Engineer: The target is a putative c'cytochrome from Nitrincola: MKKVALTCLTASLLFGSGMALADAAASVEYRQSVFKVVKWHMDSLGAMARGDVEFNADAAVHHARQVNAMSYMAQEGFGEGTLGGDAKPEIWSNWDQFAGGMERFQEVSGALVVAAEEGSLQALRPAVGQMGQTCRTCHDNFRN

The starting minibinder is: MTKEEMYQMIKDDAEKLLALAKEAGDEEKIKHVEEFIKRLDYDFENNPNADYEGKKDDIYFLKLLFE

Predicted starting complex, target first:
Amino acid sequence: MKKVALTCLTASLLFGSGMALADAAASVEYRQSVFKVVKWHMDSLGAMARGDVEFNADAAVHHARQVNAMSYMAQEGFGEGTLGGDAKPEIWSNWDQFAGGMERFQEVSGALVVAAEEGSLQALRPAVGQMGQTCRTCHDNFRN
Amino acid sequence: MTKEEMYQMIKDDAEKLLALAKEAGDEEKIKHVEEFIKRLDYDFENNPNADYEGKKDDIYFLKLLFE
């Protein structure tokens, strides 16, 4: 009885509240995954820009292109009703500002690719800094 | 490191960048660093769950505009 009731209760808890939470939870997981990929590539660019690892022009172009690719995927994870994680509700109440920030992300990461393609650390450093600043501005407005 | 130690380390770095921006007369960089410090101080006083590892990343990328 108690063991069967516990099993039924856990299954009931999963079903009873899961449909709305699963939709939001899936979107939260998606956008968090996109930003983890961004962080991975930005950390590599940062390490080269800082001089912690040897500058490699082909690697810099590769990383910049991945950041730019992710910039076109991130907004999809912020559909209505997907509040969760560290996201502020202001994303949805100030959607035009948020979407403008996503467009800025796309623009600046595109410029990061162009700078990386120049093949010099001197061109790369300020572009990586600008990308980081763009990330911070959006985070300050829309992330807890 | 404690939150207070991390805050002070990040704050010290930001104050150095502010001094550099002021020496250069670079008003846009001054604004960026002042906004960073304002948010850093606000979070230290008002947000017990602030992400200081994220603020370390933020100050690091801000430094690249000076380097």
């Amino acid at each position: 009885m108690k063991k069967v009731a516990l099993t039924c209760l856990t299954a009931s808890l999963l079903f009873g509240s899961g449909m709305a939470l699963a939709d939001a939870a899936a979107s939260v997981e998606y956008r968090q995954s996109v930003f983890k990929v961004v962080k991975w590539h930005m950390d590599s660019l940062g390490a080269m820009a800082r001089g912690d690892v040897e500058f490699n022009a082909d690697a810099a172009v590769h990383h910049a292109r991945q950041v730019n690719a992710m910039s076109y995927m991130a907004q999809e994870g912020f559909g209505e009703g997907t509040l969760g994680g560290d996201a502020k509700p202001e994303i949805w109440s100030n959607w035009d500002q948020f979407a403008g920030g996503m467009e800025r992300f796309q623009e600046v990461s595109g410029a990061l690719v162009v700078a990386a393609e120049e093949g010099s650390l001197q061109a790369l450093r300020p572009a990586v800094g600008q990308m980081g600043q763009t990330c911070r501005t959006c985070h300050d407005n829309f992330r807890n | 490191m404690t939150k207070e130690e991390m805050y002070q380390m990040i704050k010290d770095d930001a104050e150095k960048l502010l001094a550099l921006a002021k020496e250069a007369g670079d008003e846009e960089k001054i604004k960026h660093v002042e906004e960073f410090i304002k948010r850093l101080d606000y979070d230290f006083e008002n947000n017990p769950n602030a992400d200081y590892e994220g603020k370390k990343d933020d100050i690091y990328f801000l430094k690249l505009l000076f380097e």

Analyst: Every structure and binding outcome discussed here is computed rather than measured.

Engineer: What do the binder mutations p.Phe36Tyr in helix 2 and p.Leu65Tyr in helix 3 do?

Analyst: Predicted affinity falls sharply. Originally, Phe36 rests against target Arg136, and Leu65 against target Gly129 and Gln130. The variant has no reliable bound arrangement, so its contacts are unknown. The starting design remains the parent sequence, the best so far, on which each round builds.

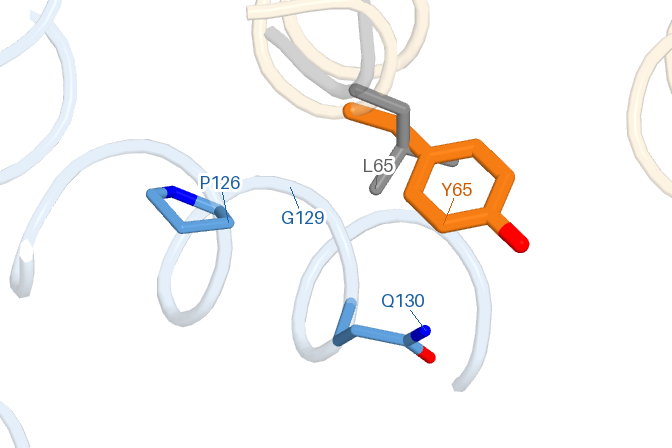
p.Leu65Tyr overlaid on the parent's pose near target Pro126, Gly129 and Gln130, with the old side chain gray, the new orange and the target blue. In every panel, a dashed line is a polar contact in that particular model; some don't hold up in repeat predictions, and the text doesn't count them.

Engineer: And p.Phe61Met with p.Leu64Glu, both in helix 3?

Analyst: That pair scores far below the parent sequence. Phe61 sits against target Met42, Val128 and Gly132, and Leu64 against target Ala49, Val128 and Gly129. The variant cannot be placed confidently. Burying a charge on this nonpolar patch is probably costly, though losing the ring may matter too.

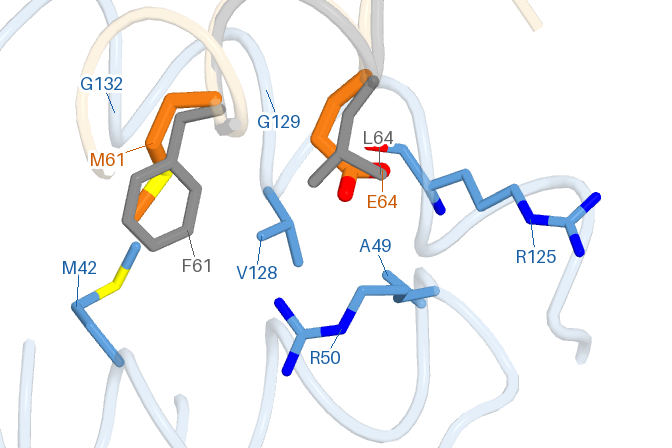
p.Phe61Met and p.Leu64Glu overlaid on the parent's pose near target Met42, Ala49 and Val128.

Engineer: What about p.Phe61Tyr with p.Leu62Asn?

Analyst: It is computed to be strongly unfavorable, with no dependable binding geometry. Tyrosine adds a hydroxyl to a ring in nonpolar surroundings, while asparagine replaces a good helix former that only grazes target Gln133. Either could be responsible.

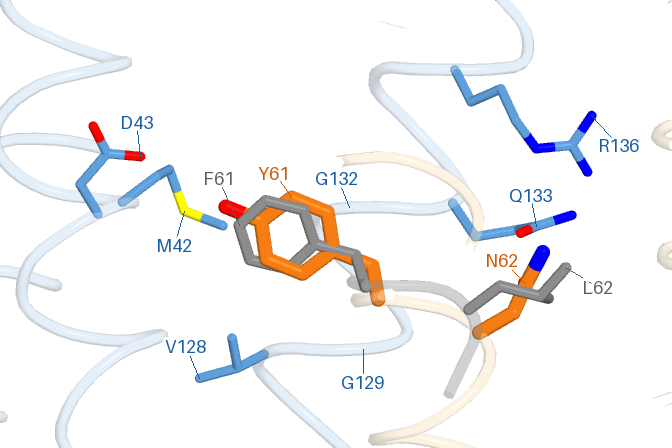
p.Phe61Tyr and p.Leu62Asn overlaid on the parent's pose near target Met42, Gly132 and Gln133.

Engineer: How does p.Phe36Tyr fare alone?

Analyst: It is predicted to bind much more weakly, and its placement is uncertain. In this background, adding a hydroxyl to the ring beside target Arg136 suffices for a large loss, though the contacts don't reveal why.

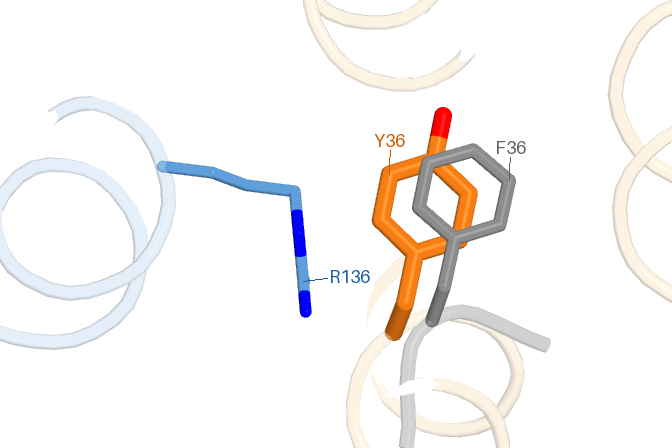
p.Phe36Tyr beside target Arg136.

Engineer: And p.Phe36Ile with p.Arg39Met, in helix 2?

Analyst: Predicted affinity falls. Binder Arg39 lies near the like charge of target Lys88, but hydrogen-bonds to the backbone of target Asp140. Methionine sheds the charge and cannot make that bond, while isoleucine removes the ring beside target Arg136. No trustworthy pose shows which matters.

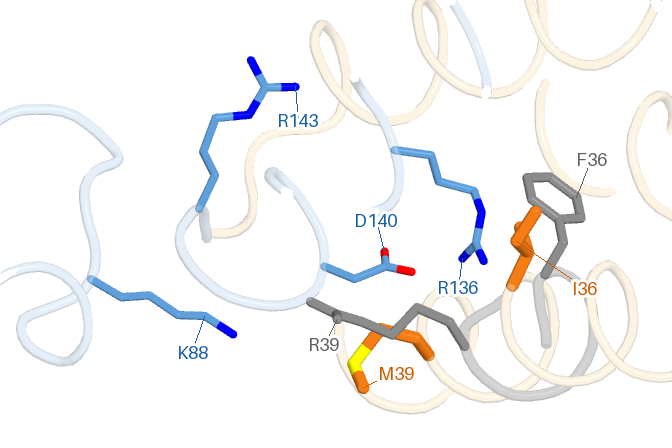
p.Phe36Ile and p.Arg39Met near target Lys88, Arg136 and Asp140.

Engineer: What happens with p.Tyr60Asn, in helix 3?

Analyst: Predicted affinity rises sharply, making this the parent sequence. Tyr60 lies against target Arg50, which Asn60 only brushes. Elsewhere, binder Leu65 gains contact with target Pro126, and binder His32 loses its hydrogen bond and packing with target Gln133. Removing the bulky ring may let helix 3 settle more comfortably.

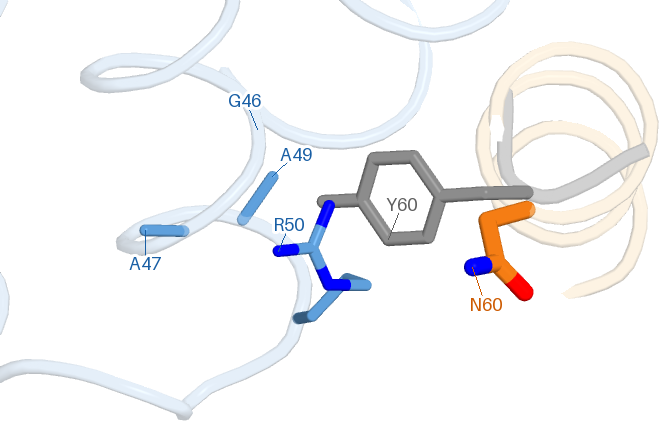
p.Tyr60Asn near target Gly46, Ala49 and Arg50.

Engineer: How about p.Asp58Leu, p.Leu62Ala and p.Leu65Met, along that helix?

Analyst: They score far below the parent sequence. Position 58 still meets target Arg136, but Ala62 scarcely reaches target Gln133, where Leu62 now rests. Met65 keeps target Gly129 while losing Pro126 and Gln130. New polar contacts from helix 2 apparently fail to offset the thinner packing.

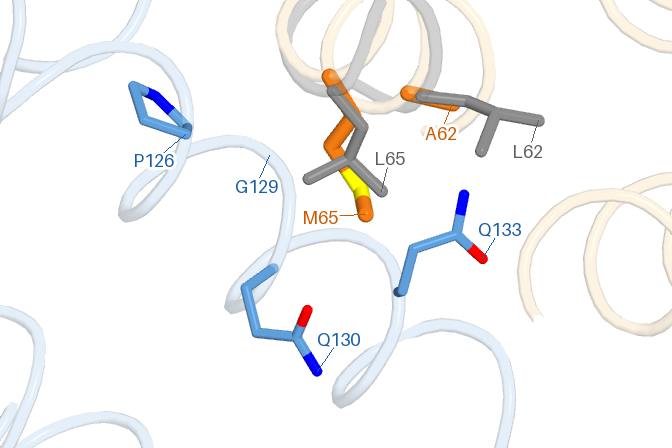
p.Leu62Ala and p.Leu65Met near target Pro126, Gly129 and Gln133.

Engineer: And p.Ile10Leu in helix 1, with p.Arg39Lys?

Analyst: This variant is predicted to bind more tightly and becomes the parent sequence. Neither residue at position 10 holds a target contact. Binder Lys39 stays against target Asp140 and near Lys88, but loses arginine's hydrogen bond and salt bridge to Asp140. Salt bridges appear from binder Glu35 to target Arg136 and binder Glu67 to target Arg125. Binder His32 regains target Gln133, while Phe36 eases off target Arg136. The new bridges may explain the gain, but neither mutation is isolated.

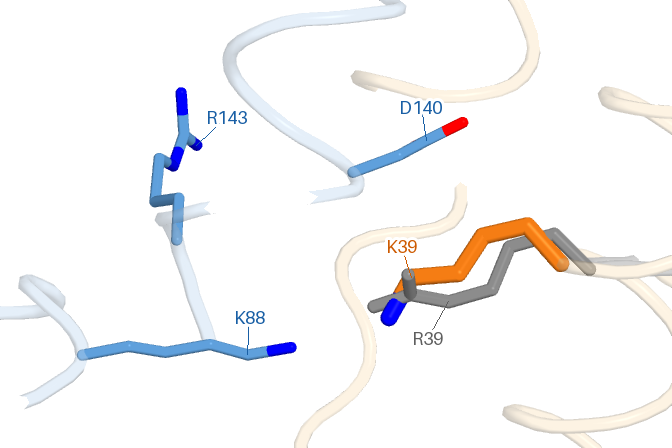
p.Arg39Lys near target Lys88, Asp140 and Arg143.

Engineer: What does p.Phe61Thr do?

Analyst: Predicted affinity falls steeply. Thr61 touches target Gly129 and Gly132 but misses Met42 and Val128, which phenylalanine reaches. The Glu35 bridge also disappears. A small polar side chain seems unable to fill this hydrophobic site.

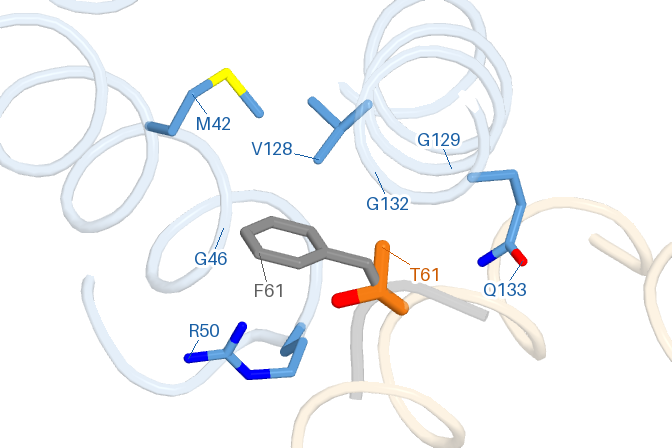
p.Phe61Thr near target Met42, Val128, Gly129 and Gly132.

Engineer: What of the round combining p.His32Asn, p.Leu62Ile and p.Phe66Leu?

Analyst: It is far inferior by the score. In helix 2, Asn32 replaces histidine's packing on target Gln133 with hydrogen bonds to Gln133 and Arg136. Position 62 shifts from target Gln133 to Arg136, and position 66 stays out of steady contact. Losing the Glu35 bridge and Leu65's contact with target Pro126 may outweigh the new bonds.

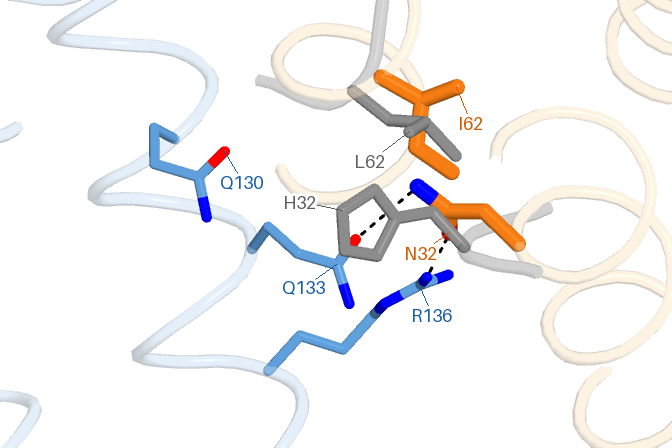
p.His32Asn and p.Leu62Ile near target Gln130, Gln133 and Arg136.

Engineer: And p.Asp57Ser with p.Leu62Ile, in helix 3?

Analyst: The pair is predicted to bind far more weakly. Asp57 forms a salt bridge with the target's Lys39, whereas serine finds no stable partner. Ile62 keeps target Gln133, but the Glu67 bridge goes. Lost charge pairing plausibly contributes.

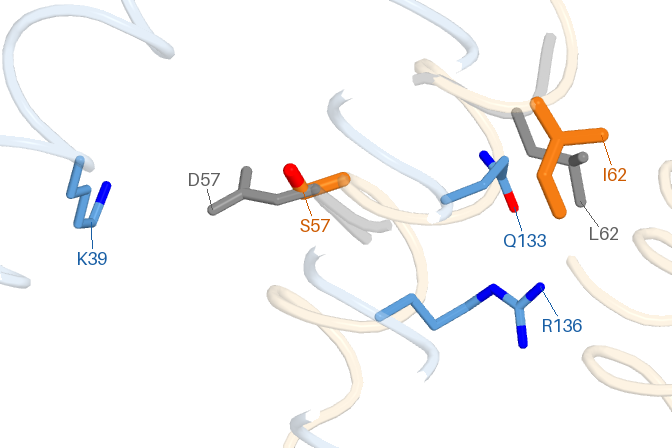
p.Asp57Ser and p.Leu62Ile near target Lys39, Gln133 and Arg136.

Engineer: How do p.Glu35Lys and p.Leu65Met fare?

Analyst: They are computed to be very unfavorable. Reversing the charge at 35 breaks the bridge to target Arg136, leaving lysine skimming Arg136 and Thr137. Met65 retains target Gly129 and Gln130 but again misses Pro126. Both losses could count.

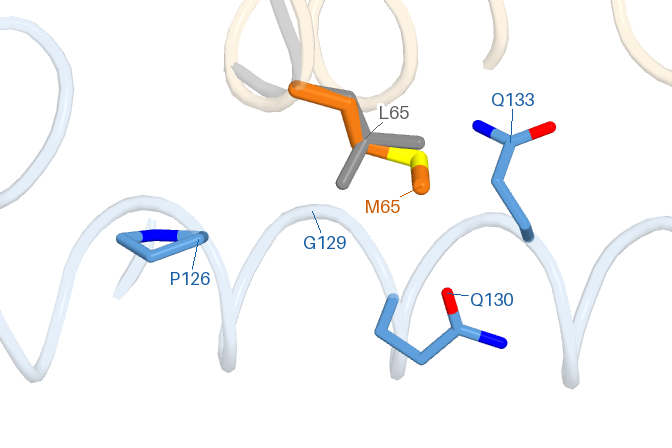
p.Leu65Met near target Pro126, Gly129 and Gln130.

Engineer: What about p.His32Asn, p.Lys63Pro and p.Phe66Leu?

Analyst: That round scores far below the parent sequence. Asn32 hydrogen-bonds to target Gln133 and Arg136, and positions 63 and 66 have no lasting target contact before or after. Despite some new contacts elsewhere, Leu62 loses target Gln133, Leu65 loses target Pro126, and the Glu35 bridge breaks. Proline lacks the backbone hydrogen a helix needs, so it may distort helix 3.

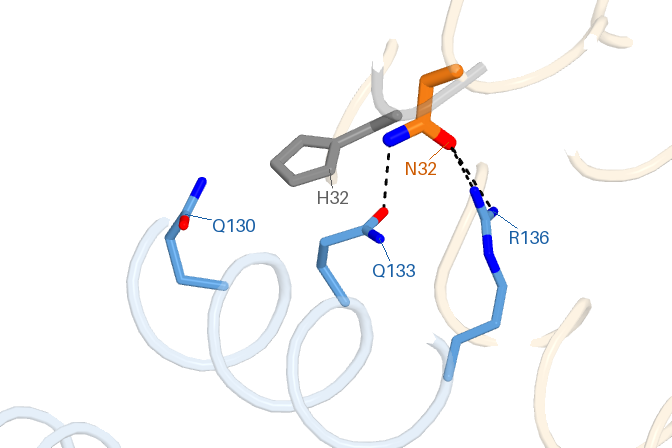
p.His32Asn near target Gln130, Gln133 and Arg136.

Engineer: And p.Asp57Ser, p.Leu62Ile and p.Lys63Pro together?

Analyst: Predicted affinity falls a long way, and no credible pose emerges. The variant removes the acid that pairs with target Lys39 and puts proline in the main binding helix, both plausible liabilities.

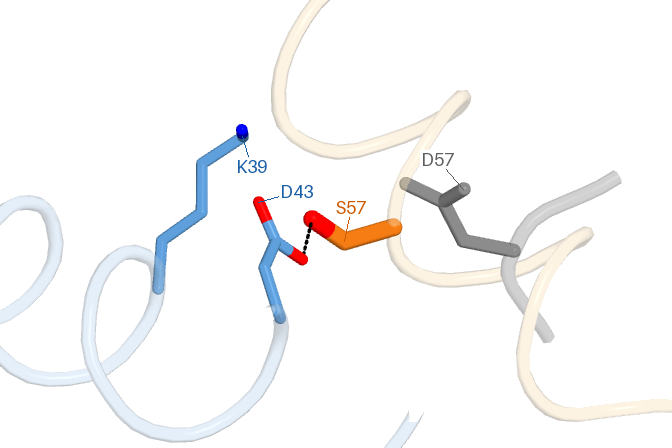
p.Asp57Ser near target Lys39 and Asp43.

Engineer: What follows from p.Glu35Asp, p.Phe36Glu and p.Lys39Phe, in helix 2?

Analyst: The result is greatly inferior by the score. These mutations shorten the acid bridging to target Arg136, add another acid beside it, and replace the lysine against target Asp140 with a ring. The modelled complex is too uncertain to separate their effects.

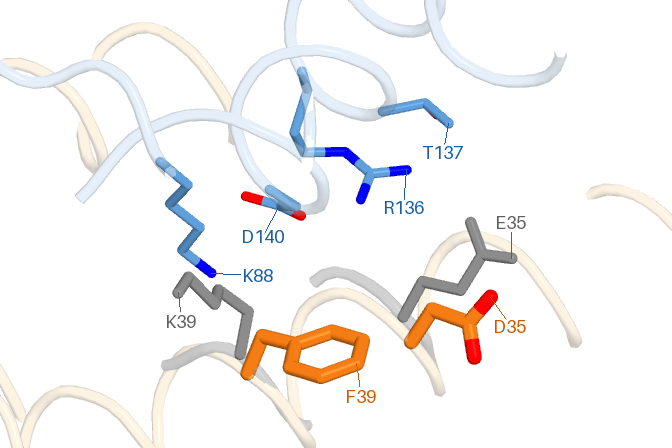
p.Glu35Asp and p.Lys39Phe overlaid on the parent's pose near target Lys88, Arg136 and Asp140.

Engineer: And p.Leu62Ile by itself?

Analyst: It scores below the parent sequence. Both side chains lie against target Gln133, so the contacts don't explain it. Isoleucine branches close to the backbone and may suit the helix less well.

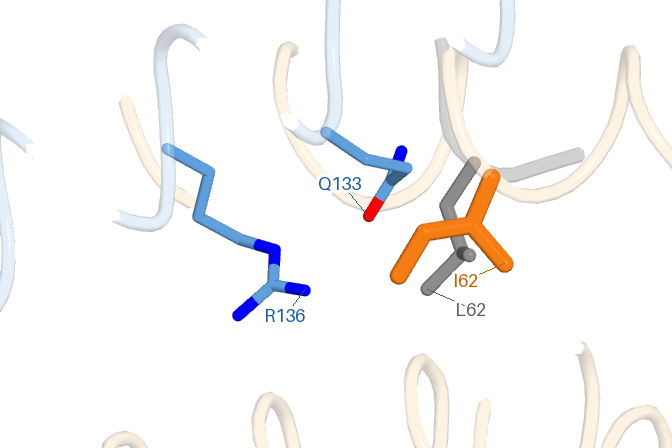
p.Leu62Ile near target Gln133 and Arg136.

Engineer: How does p.Asn60Gly do?

Analyst: It is predicted to bind much more weakly. Position 60 trades its light touch on target Arg50 for faint contact with Gly129, Gly132 and Gln133, suggesting a shifted pose. Leu65 loses target Gln130, and the Glu67 bridge disappears. Glycine may loosen the helix, so shrinking this residue seems to help only up to a point.

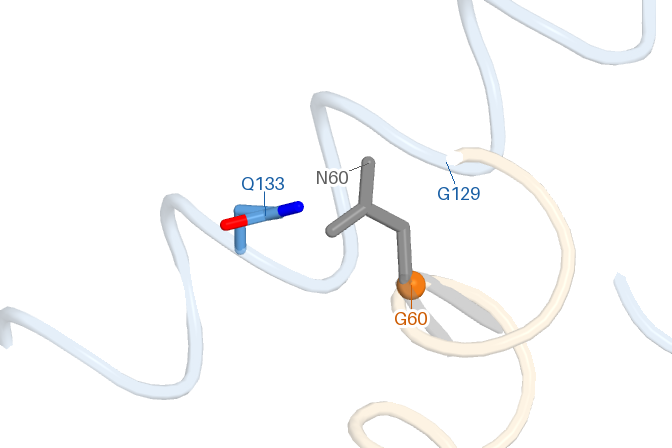
p.Asn60Gly near target Gly129 and Gln133, with the parent overlaid on the variant's pose.

Engineer: What about p.His32Asn, p.Phe36Tyr and p.Lys38Glu, all in helix 2?

Analyst: Predicted affinity rises, and this becomes the parent sequence. Position 32 leaves target Gln133 to hydrogen-bond with Arg136, including through backbone. Tyr36 settles against that arginine, which Phe36 only grazes. Position 38 has no persistent target contact either way, and the Glu35 and Glu67 bridges are lost. Asn32 and Tyr36 both appear in earlier losing variants, so context seems to matter, and no single mutation can take the credit.

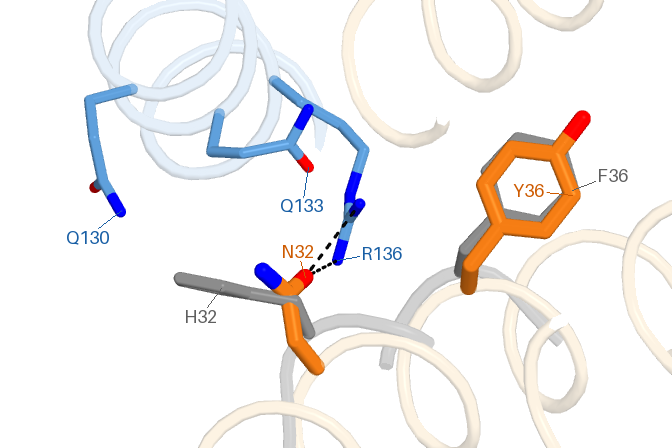
p.His32Asn and p.Phe36Tyr near target Gln133 and Arg136.

Engineer: And p.Ala24Ser in helix 1, with p.Tyr36Phe and p.Lys63Pro?

Analyst: That set is computed to be strongly unfavorable. Phe36 still meets target Arg136, and positions 24 and 63 remain without steady target contacts. Some polar contacts appear, but Leu62 loses target Gln133 and Leu65 loses target Pro126. This echoes the earlier Pro63 pattern, suggesting a disturbed helix without proving it.

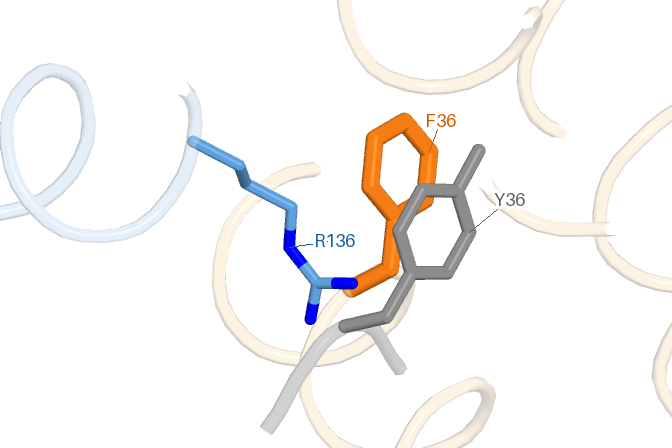
p.Tyr36Phe beside target Arg136.

Engineer: Which design comes out best overall?

Analyst: The one carrying p.Ile10Leu, p.His32Asn, p.Phe36Tyr, p.Lys38Glu, p.Arg39Lys and p.Tyr60Asn. It scores far above the start, with a confidently predicted interface.

Its sequence is: MTKEEMYQMLKDDAEKLLALAKEAGDEEKIKNVEEYIEKLDYDFENNPNADYEGKKDDINFLKLLFE

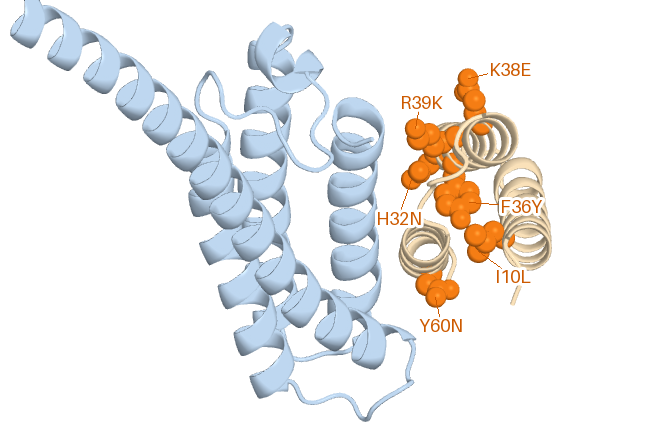
The final complex, with the target pale blue, the binder pale orange and side chains that differ from the start as orange spheres.

Engineer: So what does this target want from a binder?

Analyst: The predictions favor a hydrophobic face on an intact helix 3. Binder Phe61 covers target Met42, Val128 and Gly132, and Leu62 meets target Gln133; single mutations support both choices. Leu64 lies against target Ala49 and Val128, Leu65 reaches target Pro126 and Gly129, and Asp57 pairs with target Lys39, though their support comes from combined mutations. At position 60, beside target Arg50, modestly sized asparagine is strongly preferred to tyrosine or glycine.

On helix 2, the favored combination has Asn32 hydrogen-bonding to target Arg136, an aromatic ring at 36 against that arginine, and lysine at 39 beside target Asp140. Tyrosine's value at 36 appears to depend on the surrounding sequence.

The predictions argue against threonine at 61, isoleucine at 62 and glycine at 60. Less directly, they disfavor proline at 63, an acid at 64, replacing Leu65 and removing the charge at 57. Extra hydrogen bonds elsewhere do not rescue the variants in which helix 3 loses its packing.